# Side-chain replacements in a nanobody modelled against ribosomal protein uL29

The nanobody covered a largely helical surface of the target, large ribosomal subunit protein uL29 from the Parcubacteria group. This surface combined the N-terminal loop, a helix bearing acidic and aliphatic side chains, and a more basic helical stretch. All structures and changes in binding were computed from predicted interfaces, and none was measured.

Target sequence: MDFQDISKKSKEDLQTLLSEQREELRELRFKLAANQLKSVRKVRVARNTIARIQTRLKQMQSEETTTA

Starting nanobody: QVQLVESGGGLVQTGGSLRLSCAASGRTSSTKLYGWFRQAPGKEREFVSSITGSGGFTFYANSVKGRFTISRDNAKNTVYLQMNSLKAEDTAVYYCAASEVLLVFSPDPRDWDYWGQGTQVTVSS

Backbone model:
Amino acid sequence: MDFQDISKKSKEDLQTLLSEQREELRELRFKLAANQLKSVRKVRVARNTIARIQTRLKQMQSEETTTA
Amino acid sequence: QVQLVESGGGLVQTGGSLRLSCAASGRTSSTKLYGWFRQAPGKEREFVSSITGSGGFTFYANSVKGRFTISRDNAKNTVYLQMNSLKAEDTAVYYCAASEVLLVFSPDPRDWDYWGQGTQVTVSS
């Protein structure tokens, strides 16, 4: 899966995905603090995914301003 | 404790279509992500497609985008992969996978918790 899938999602879809991924990160961090998470890798992946979605949303705001 | 069973593989000519099925059973209520991977002989297992457990979002590898469609039937706990316009390079064993964690951009097999046995897809010219 590469960044191009993010670029084709609507702004509404990306905002929903961002919210869901942030909720998942909170759950992962809670499990990590409770020593119930086997792989810290999932925390790292969740954070990276959030960052990619945020980057695309910022790009869309710039594109919207430029074309409007 | 999720069991995944793939079906629908087979031999098809270039340009043809197949629909793969993945039946999920066991404790499926905690599953947040379903996906398909494939592995050709001598190659590493590669990401093909994924769908959120809610069915709201789908993702595809660039090599299959526009040709493959992932879907889910929540009532049957079954995930489908509709493969159209098949090419020789699509020949592989296709694996269904599931994760209890919503990692929407997780093409690494190490991030997936449950795996099926695989179903062979062979595309001949």
């Amino acid at each position: 899966m590469d960044f191009q899938d993010i670029s084709k999602k609507s702004k509404e879809d990306l905002q929903t995905l961002l919210s869901e991924q942030r909720e998942e990160l909170r759950e992962l961090r809670f499990k990590l603090a409770a020593n119930q998470l086997k792989s810290v890798r999932k925390v790292r992946v969740a954070r990276n995914t959030i960052a990619r979605i945020q980057t695309r949303l910022k790009q869309m705001q710039s594109e919207e301003t430029t074309t409007a | 404790q999720v069991q995944l069973v793939e079906s629908g593989g087979g031999l098809v000519q270039t340009g043809g279509s197949l629909r793969l099925s993945c039946a999920a059973s066991g404790r499926t209520s905690s599953t947040k992500l379903y996906g398909w991977f494939r592995q050709a002989p001598g190659k590493e297992r590669e990401f093909v497609s994924s769908i959120t457990g809610s069915g709201g979002f789908t993702f595809y590898a660039n090599s299959v985008k526009g040709r493959f469609t992932i879907s889910r039937d929540n009532a049957k706990n079954t995930v489908y992969l509709q493969m159209n316009s098949l090419k020789a390079e699509d020949t592989a064993v296709y694996y269904c996978a599931a994760s209890e964690v919503l990692l929407v951009f997780s093409p690494d097999p190490r991030d997936w918790d449950y795996w099926g046995q695989g179903t062979q897809v062979t595309v001949s010219s």

Residues were numbered sequentially along each chain, without an antibody numbering scheme. Each variant was compared with the parent sequence, the best design up to that point.

## G55S

G55S in CDR2 was predicted to boost binding. The glycine had made no steady contact, whereas the serine hydrogen-bonded to target Glu20, suggesting that a small donor suited this acidic site. The replacement entered the parent sequence.

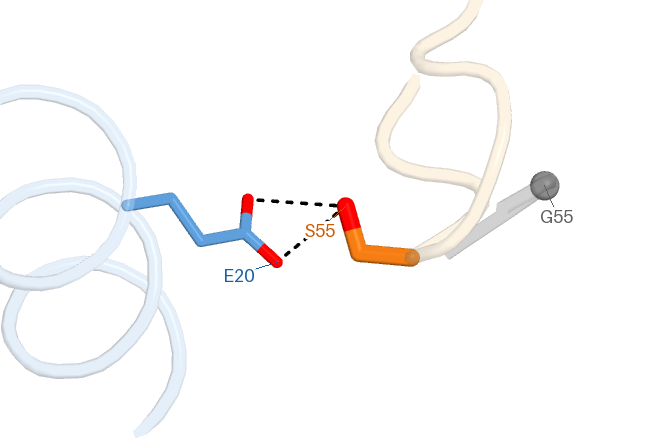
G55S beside target Glu20, with the old binder laid onto the new pose, the old side chain gray, the new one orange and the target blue. Throughout, dashed lines are the polar contacts of just the one model drawn; the description keeps to bonds found in a majority of the models.

## V104P

With V104P in CDR3, the nanobody was predicted to bind more weakly. The valine had rested against target Leu17 and formed a backbone hydrogen bond to Gln21. Proline, which has no backbone NH, lost that bond and only grazed both residues. The variant was dropped.

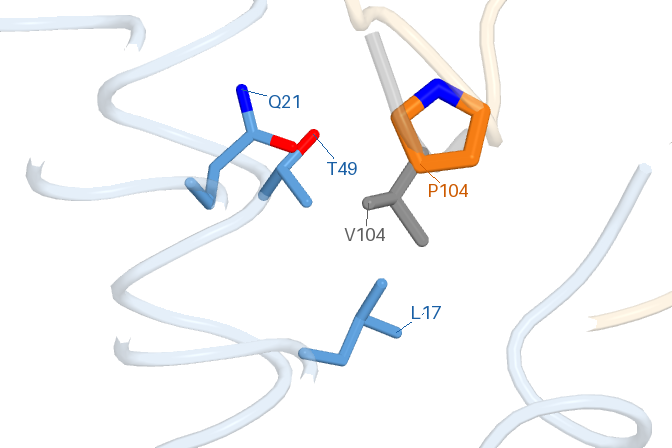
V104P with target Leu17, Gln21 and Thr49.

## F57I, V104P and P107T

Together, F57I, V104P and P107T were predicted to boost binding. In CDR2, Ile57 covered target Asp13, Thr16 and Leu17, as the phenylalanine had. Pro104 now packed against target Leu17 and Thr49, and binder Leu102 gained a backbone hydrogen bond to target Glu24. Thr107 merely brushed the N-terminal loop. The proline's effect apparently depended on its companions, though no single replacement could be credited. All three were kept.

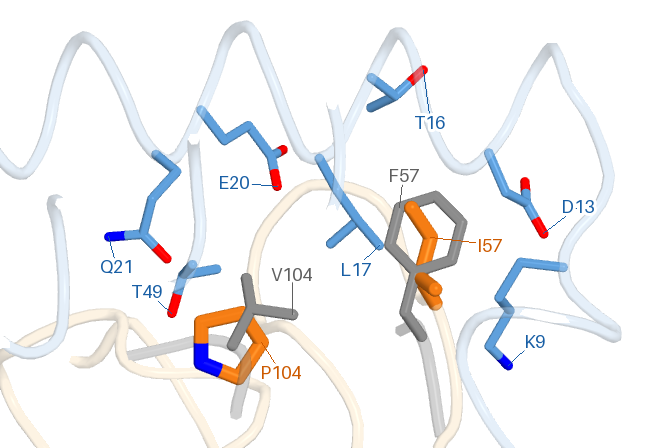
F57I and V104P with target Asp13, Thr16, Leu17, Gln21 and Thr49.

## I57K, F59A and V101N

The variant carrying I57K, F59A and V101N was predicted to bind more weakly. Lys57 added a salt bridge to target Asp13, but Ala59 gave up the ring's packing against target Lys9 and Leu17. In CDR3, Asn101 hydrogen-bonded to target Glu24 and Lys42 while losing valine's contact with Leu28. The polar gains probably did not repay the lost nonpolar burial, and the parent sequence stood.

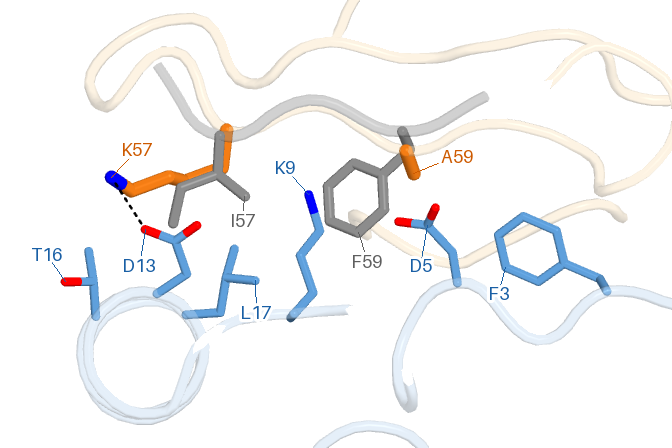
I57K and F59A with target Asp5, Lys9, Asp13, Thr16 and Leu17.

## D111L

D111L in CDR3 was predicted to diminish binding sharply. Leucine still lay against target Arg41 but could not form the aspartate's salt bridge, which pointed to a need for negative charge here. The binder's Leu102 bond to target Glu24 and Leu103 contact with target Lys42 also disappeared. Asp111 was retained.

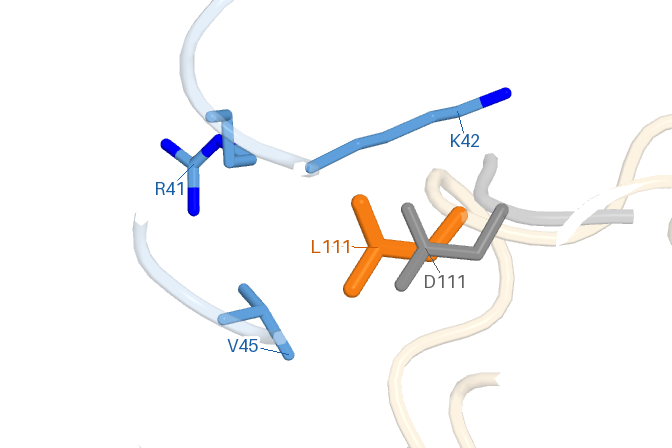
D111L with target Arg41, Lys42 and Val45.

## I57W

The I57W variant was predicted to bind far more weakly. Tryptophan packed against target Lys9 and Asp13, leaving the Thr16 and Leu17 that isoleucine had covered, and binder Phe59 also lost Leu17. The indole seemed too bulky for this patch and was not kept.

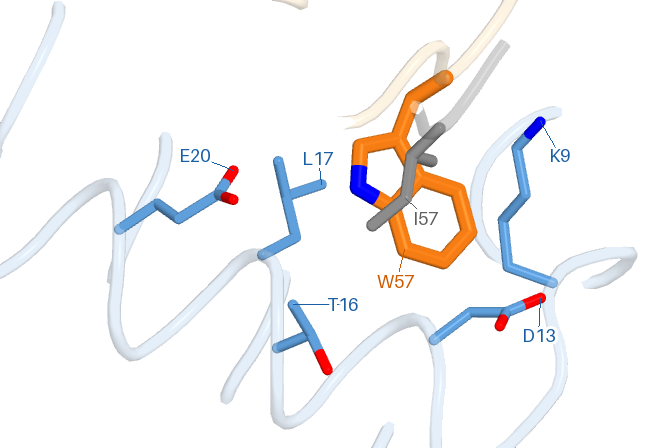
I57W with target Lys9, Asp13, Thr16 and Leu17.

## F105L

F105L in CDR3 was predicted to boost binding. Phenylalanine had contacted target Ile6, Thr49, Arg52 and Ile53. Leucine kept Ile6 and Thr49, reached Phe3 and Gln4, and formed a main-chain hydrogen bond with Gln4. Binder Phe47, in the framework, and Thr107 also met target Gln4. The smaller side chain may have let the N-terminal loop settle closer, and it was carried forward.

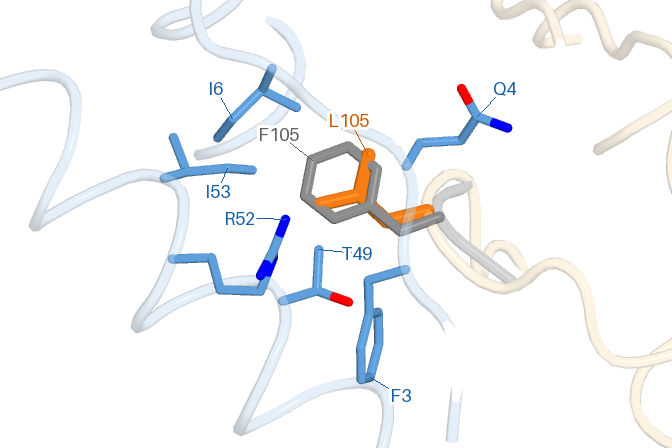
F105L with target Phe3, Gln4, Ile6, Thr49, Arg52 and Ile53.

## G53W, S54R, R110E and W112F

With G53W, S54R, R110E and W112F, the nanobody was predicted to bind more tightly. In CDR2, Ser54 had scarcely reached target Glu20, whereas Arg54 formed salt bridges with Glu20 and Glu23. R110E removed a positive charge near target Arg41, although binder Asp108 lost its bridge to that residue. Positions 53 and 112 made no steady contact before or after. Better charge matching was a plausible explanation, but no replacement was isolated. All four joined the parent sequence.

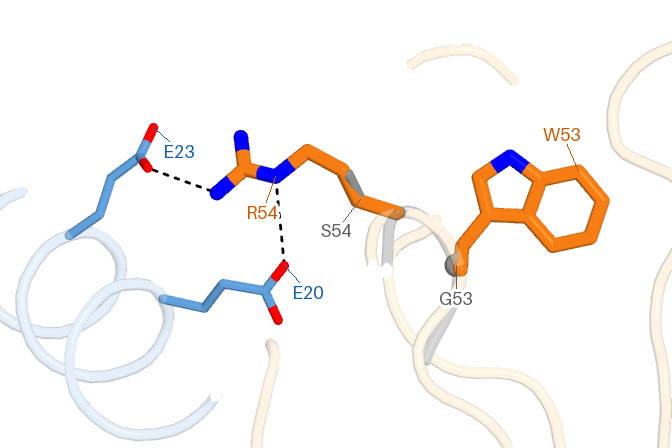
S54R and G53W with target Glu20 and Glu23.

## R54F, L103K and D111Y

Combining R54F, L103K and D111Y was predicted to diminish binding greatly. Phe54 lost the salt bridges to target Glu20 and Glu23, and Tyr111 lost the one to Arg41. Leu103 had packed against target Lys42, Val45 and Ala46, but lysine kept only Val45 and brought positive charge to a basic region. Any of these changes could have contributed, and none was kept.

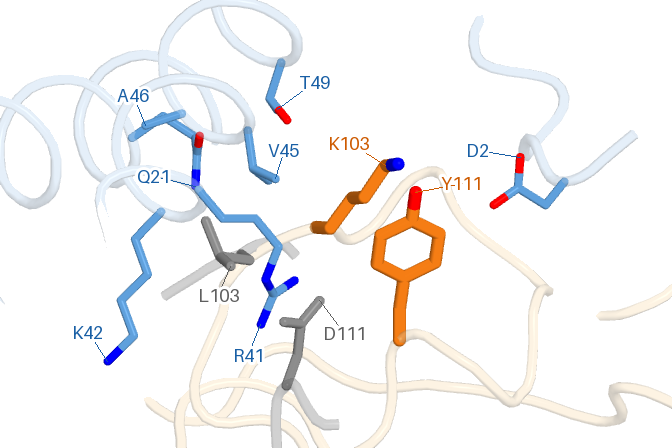
L103K and D111Y with target Arg41, Lys42, Val45 and Ala46.

## L102V

L102V in CDR3 was predicted to diminish binding severely. Valine preserved the backbone hydrogen bonds to target Gln21 and Glu24 and the packing against Glu24, but no longer reached Glu20. Leucine's length may have mattered, although this small difference did not fully explain so large a drop. Leu102 stayed.

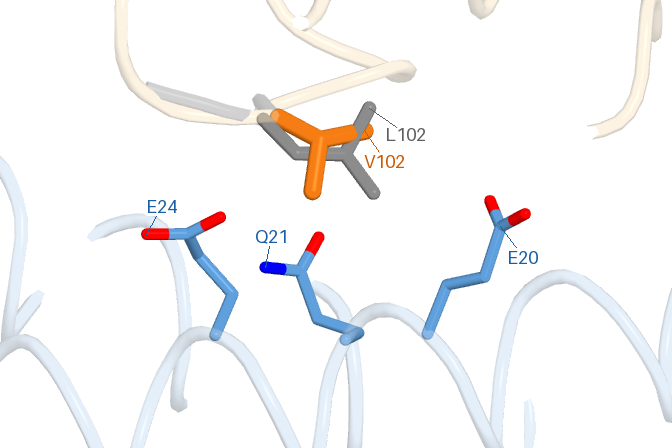
L102V with target Glu20, Gln21 and Glu24.

## S55G, I57F and T107P

S55G, I57F and T107P restored starting residues, and the variant was predicted to bind much more weakly. Gly55 lost the hydrogen bond to target Glu20, as did binder Arg54 its salt bridge there. Phe57 covered the same residues as isoleucine. Pro107 lost threonine's hydrogen bond to the target Asp2 backbone and its contact with Gln4. The result fitted the earlier benefit of Ser55 without isolating it, and the reversions were discarded.

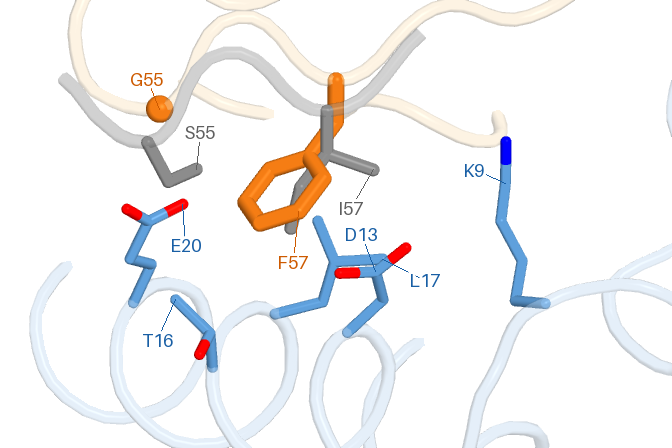
I57F and S55G with target Asp13, Thr16, Leu17 and Glu20.

## F59D, L103V, P104L and T107P

The set F59D, L103V, P104L and T107P was predicted to diminish binding substantially. Asp59 replaced a ring lying against target Gln4, Lys9 and Leu17 with a negative charge beside Asp5. Val103 only skimmed target Val45, and Pro107 left the N-terminal loop. Leu104 added contact with target Thr49, but repulsion and lost packing probably outweighed it. The parent sequence was unchanged.

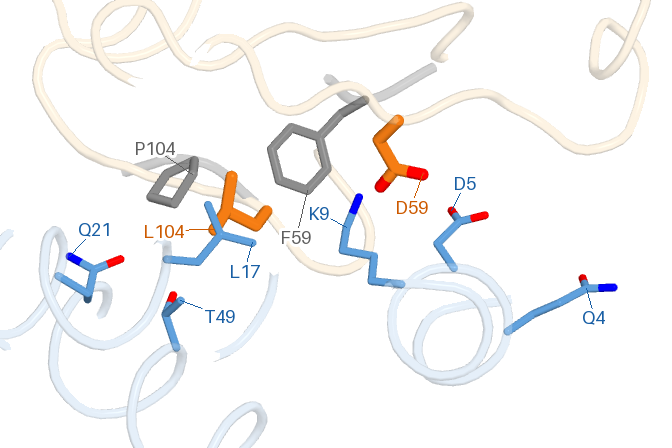
F59D and P104L with target Gln4, Asp5, Lys9, Leu17 and Thr49.

## V101I, L102I, S106D and T107S

The CDR3 variant with V101I, L102I, S106D and T107S was predicted to bind far more weakly. Ile101 additionally reached target Val45 and Asp106 gained a salt bridge to Arg52, but the pose shifted. Ile102 lost leucine's packing against target Glu20 and Glu24 and its backbone bond to Gln21, while Ser107 made no steady contact. As with valine, a β-branched residue at 102 may have fitted poorly. The variant was set aside.

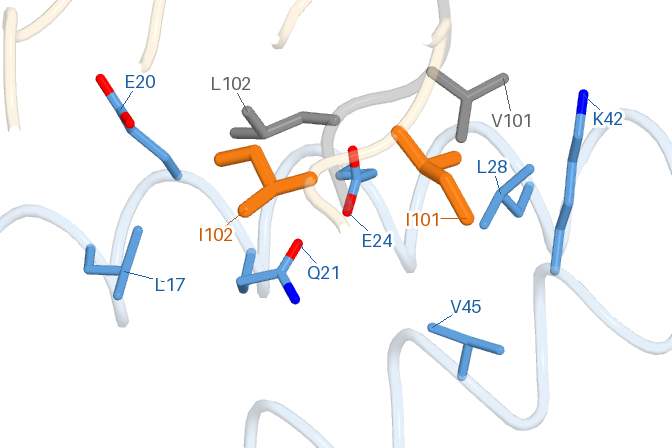
L102I and V101I with target Leu17, Glu20, Gln21, Glu24, Leu28, Lys42 and Val45.

## S55I

S55I was predicted to diminish binding. Isoleucine traded the hydrogen bond to target Glu20 for packing against Thr16, and binder Arg54 lost its bridge to target Glu23. Having outperformed both glycine and isoleucine, serine appeared to owe its advantage to its hydroxyl, and it remained.

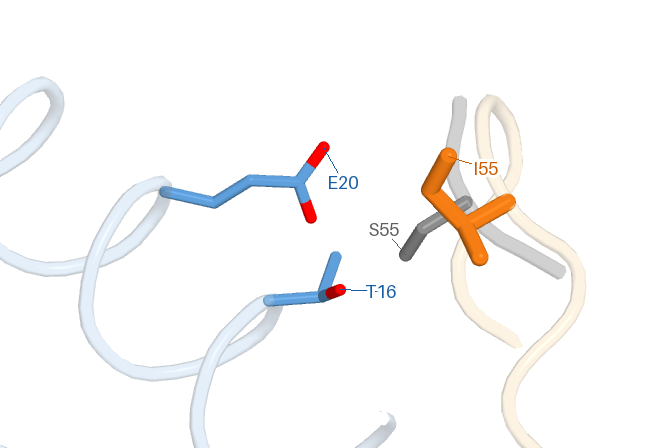
S55I with target Thr16 and Glu20.

## T52D, R54K, F59L and P104G

With T52D, R54K, F59L and P104G, the nanobody was predicted to bind much more weakly. Binder Asp52 placed a negative charge near target Glu20, Lys54 failed to reproduce arginine's salt bridges, and Ser55 lost its hydrogen bond. Leu59 contacted target Asp5 instead of Gln4, Lys9 and Leu17. Gly104 regained a backbone bond to target Gln21 but left Leu17. Disruption around Glu20 and Leu17 was the likely cause, and none of the replacements was adopted.

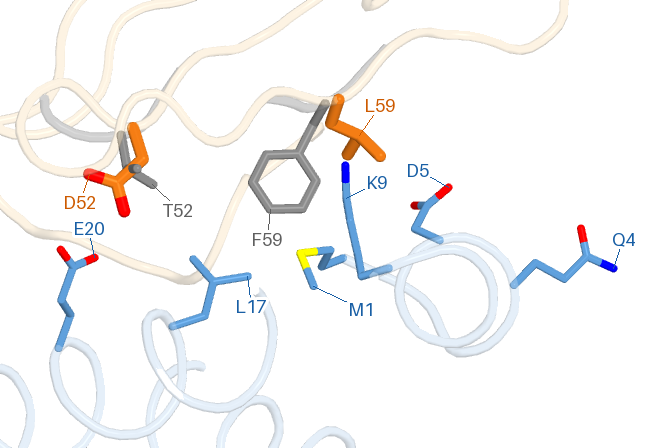
F59L and T52D with target Gln4, Asp5, Lys9, Leu17 and Glu20.

## T58A, S99A, L105G and T107P

T58A, S99A, L105G and T107P were predicted to leave binding essentially unchanged. Ala58 kept the backbone hydrogen bond to target Lys9, and position 99 remained out of contact. Gly105 and Pro107 gave up nearly all their predecessors' contacts with the N-terminal loop. Binder Phe59 gained target Met1 and Asp5, and binder Ile57 gained target Lys9. This repacking may have compensated, but the contacts did not clearly explain the result. The parent sequence was retained.

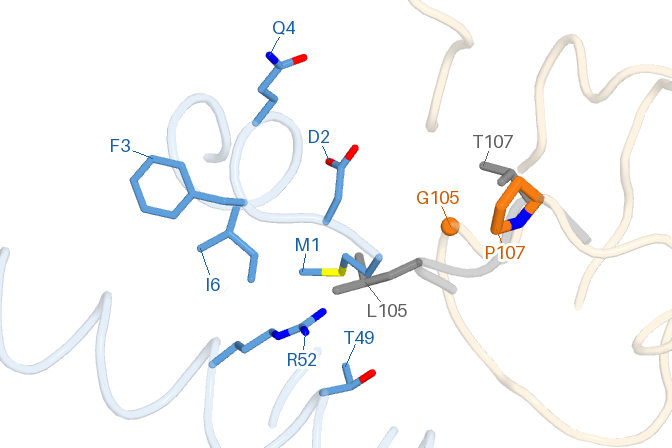
L105G and T107P with target Met1, Asp2, Phe3, Gln4, Ile6 and Thr49.

## Final design

The best design carried G53W, S54R, G55S, F57I, V104P, F105L, P107T, R110E and W112F. It was predicted to bind far more tightly than the starting nanobody, with a confidently modelled interface.

Final nanobody: QVQLVESGGGLVQTGGSLRLSCAASGRTSSTKLYGWFRQAPGKEREFVSSITWRSGITFYANSVKGRFTISRDNAKNTVYLQMNSLKAEDTAVYYCAASEVLLPLSTDPEDFDYWGQGTQVTVSS

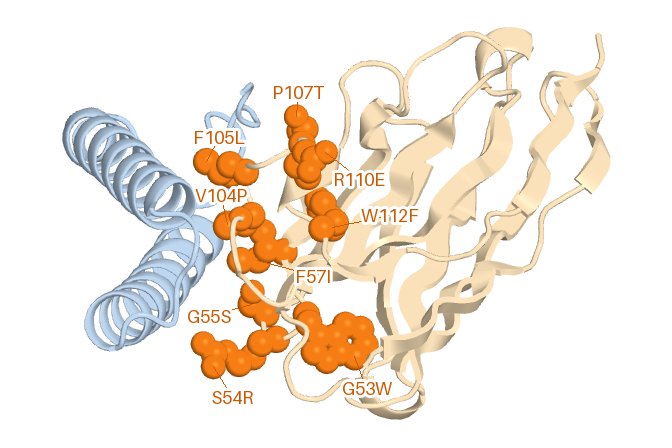
The final complex, with the target pale blue, the binder pale orange and side chains that differ from the start as orange spheres.

## What the predictions favored

The predictions favored complementary charges around a nonpolar center. The target's acidic helix suited a small hydrogen-bond donor at binder position 55 and, on evidence from combined replacements, arginine at 54. Binder Lys32 in CDR1 paired with target Glu24 and Glu27 but was never varied. Target Arg41 called for an acidic residue at 111.

Between these sites, the favored binder residues were isoleucine at 57 and phenylalanine at 59 over target Leu17, leucine at 102 against Glu20 and Glu24, and Val101 and Leu103 toward Leu28, Lys42 and Val45. Support for 59, 101 and 103 came only from combined replacements. Leucine was preferred to phenylalanine at 105, although the contacts of 105 and 107 with the N-terminal loop were dispensable in one combination. Proline at 104 depended on context.

The predictions argued against tryptophan at 57, β-branching at 102 and uncharged residues at 111. Less directly, they disfavored acidic side chains near target Asp5 or Glu20, and new polar contacts gained at the expense of nonpolar packing.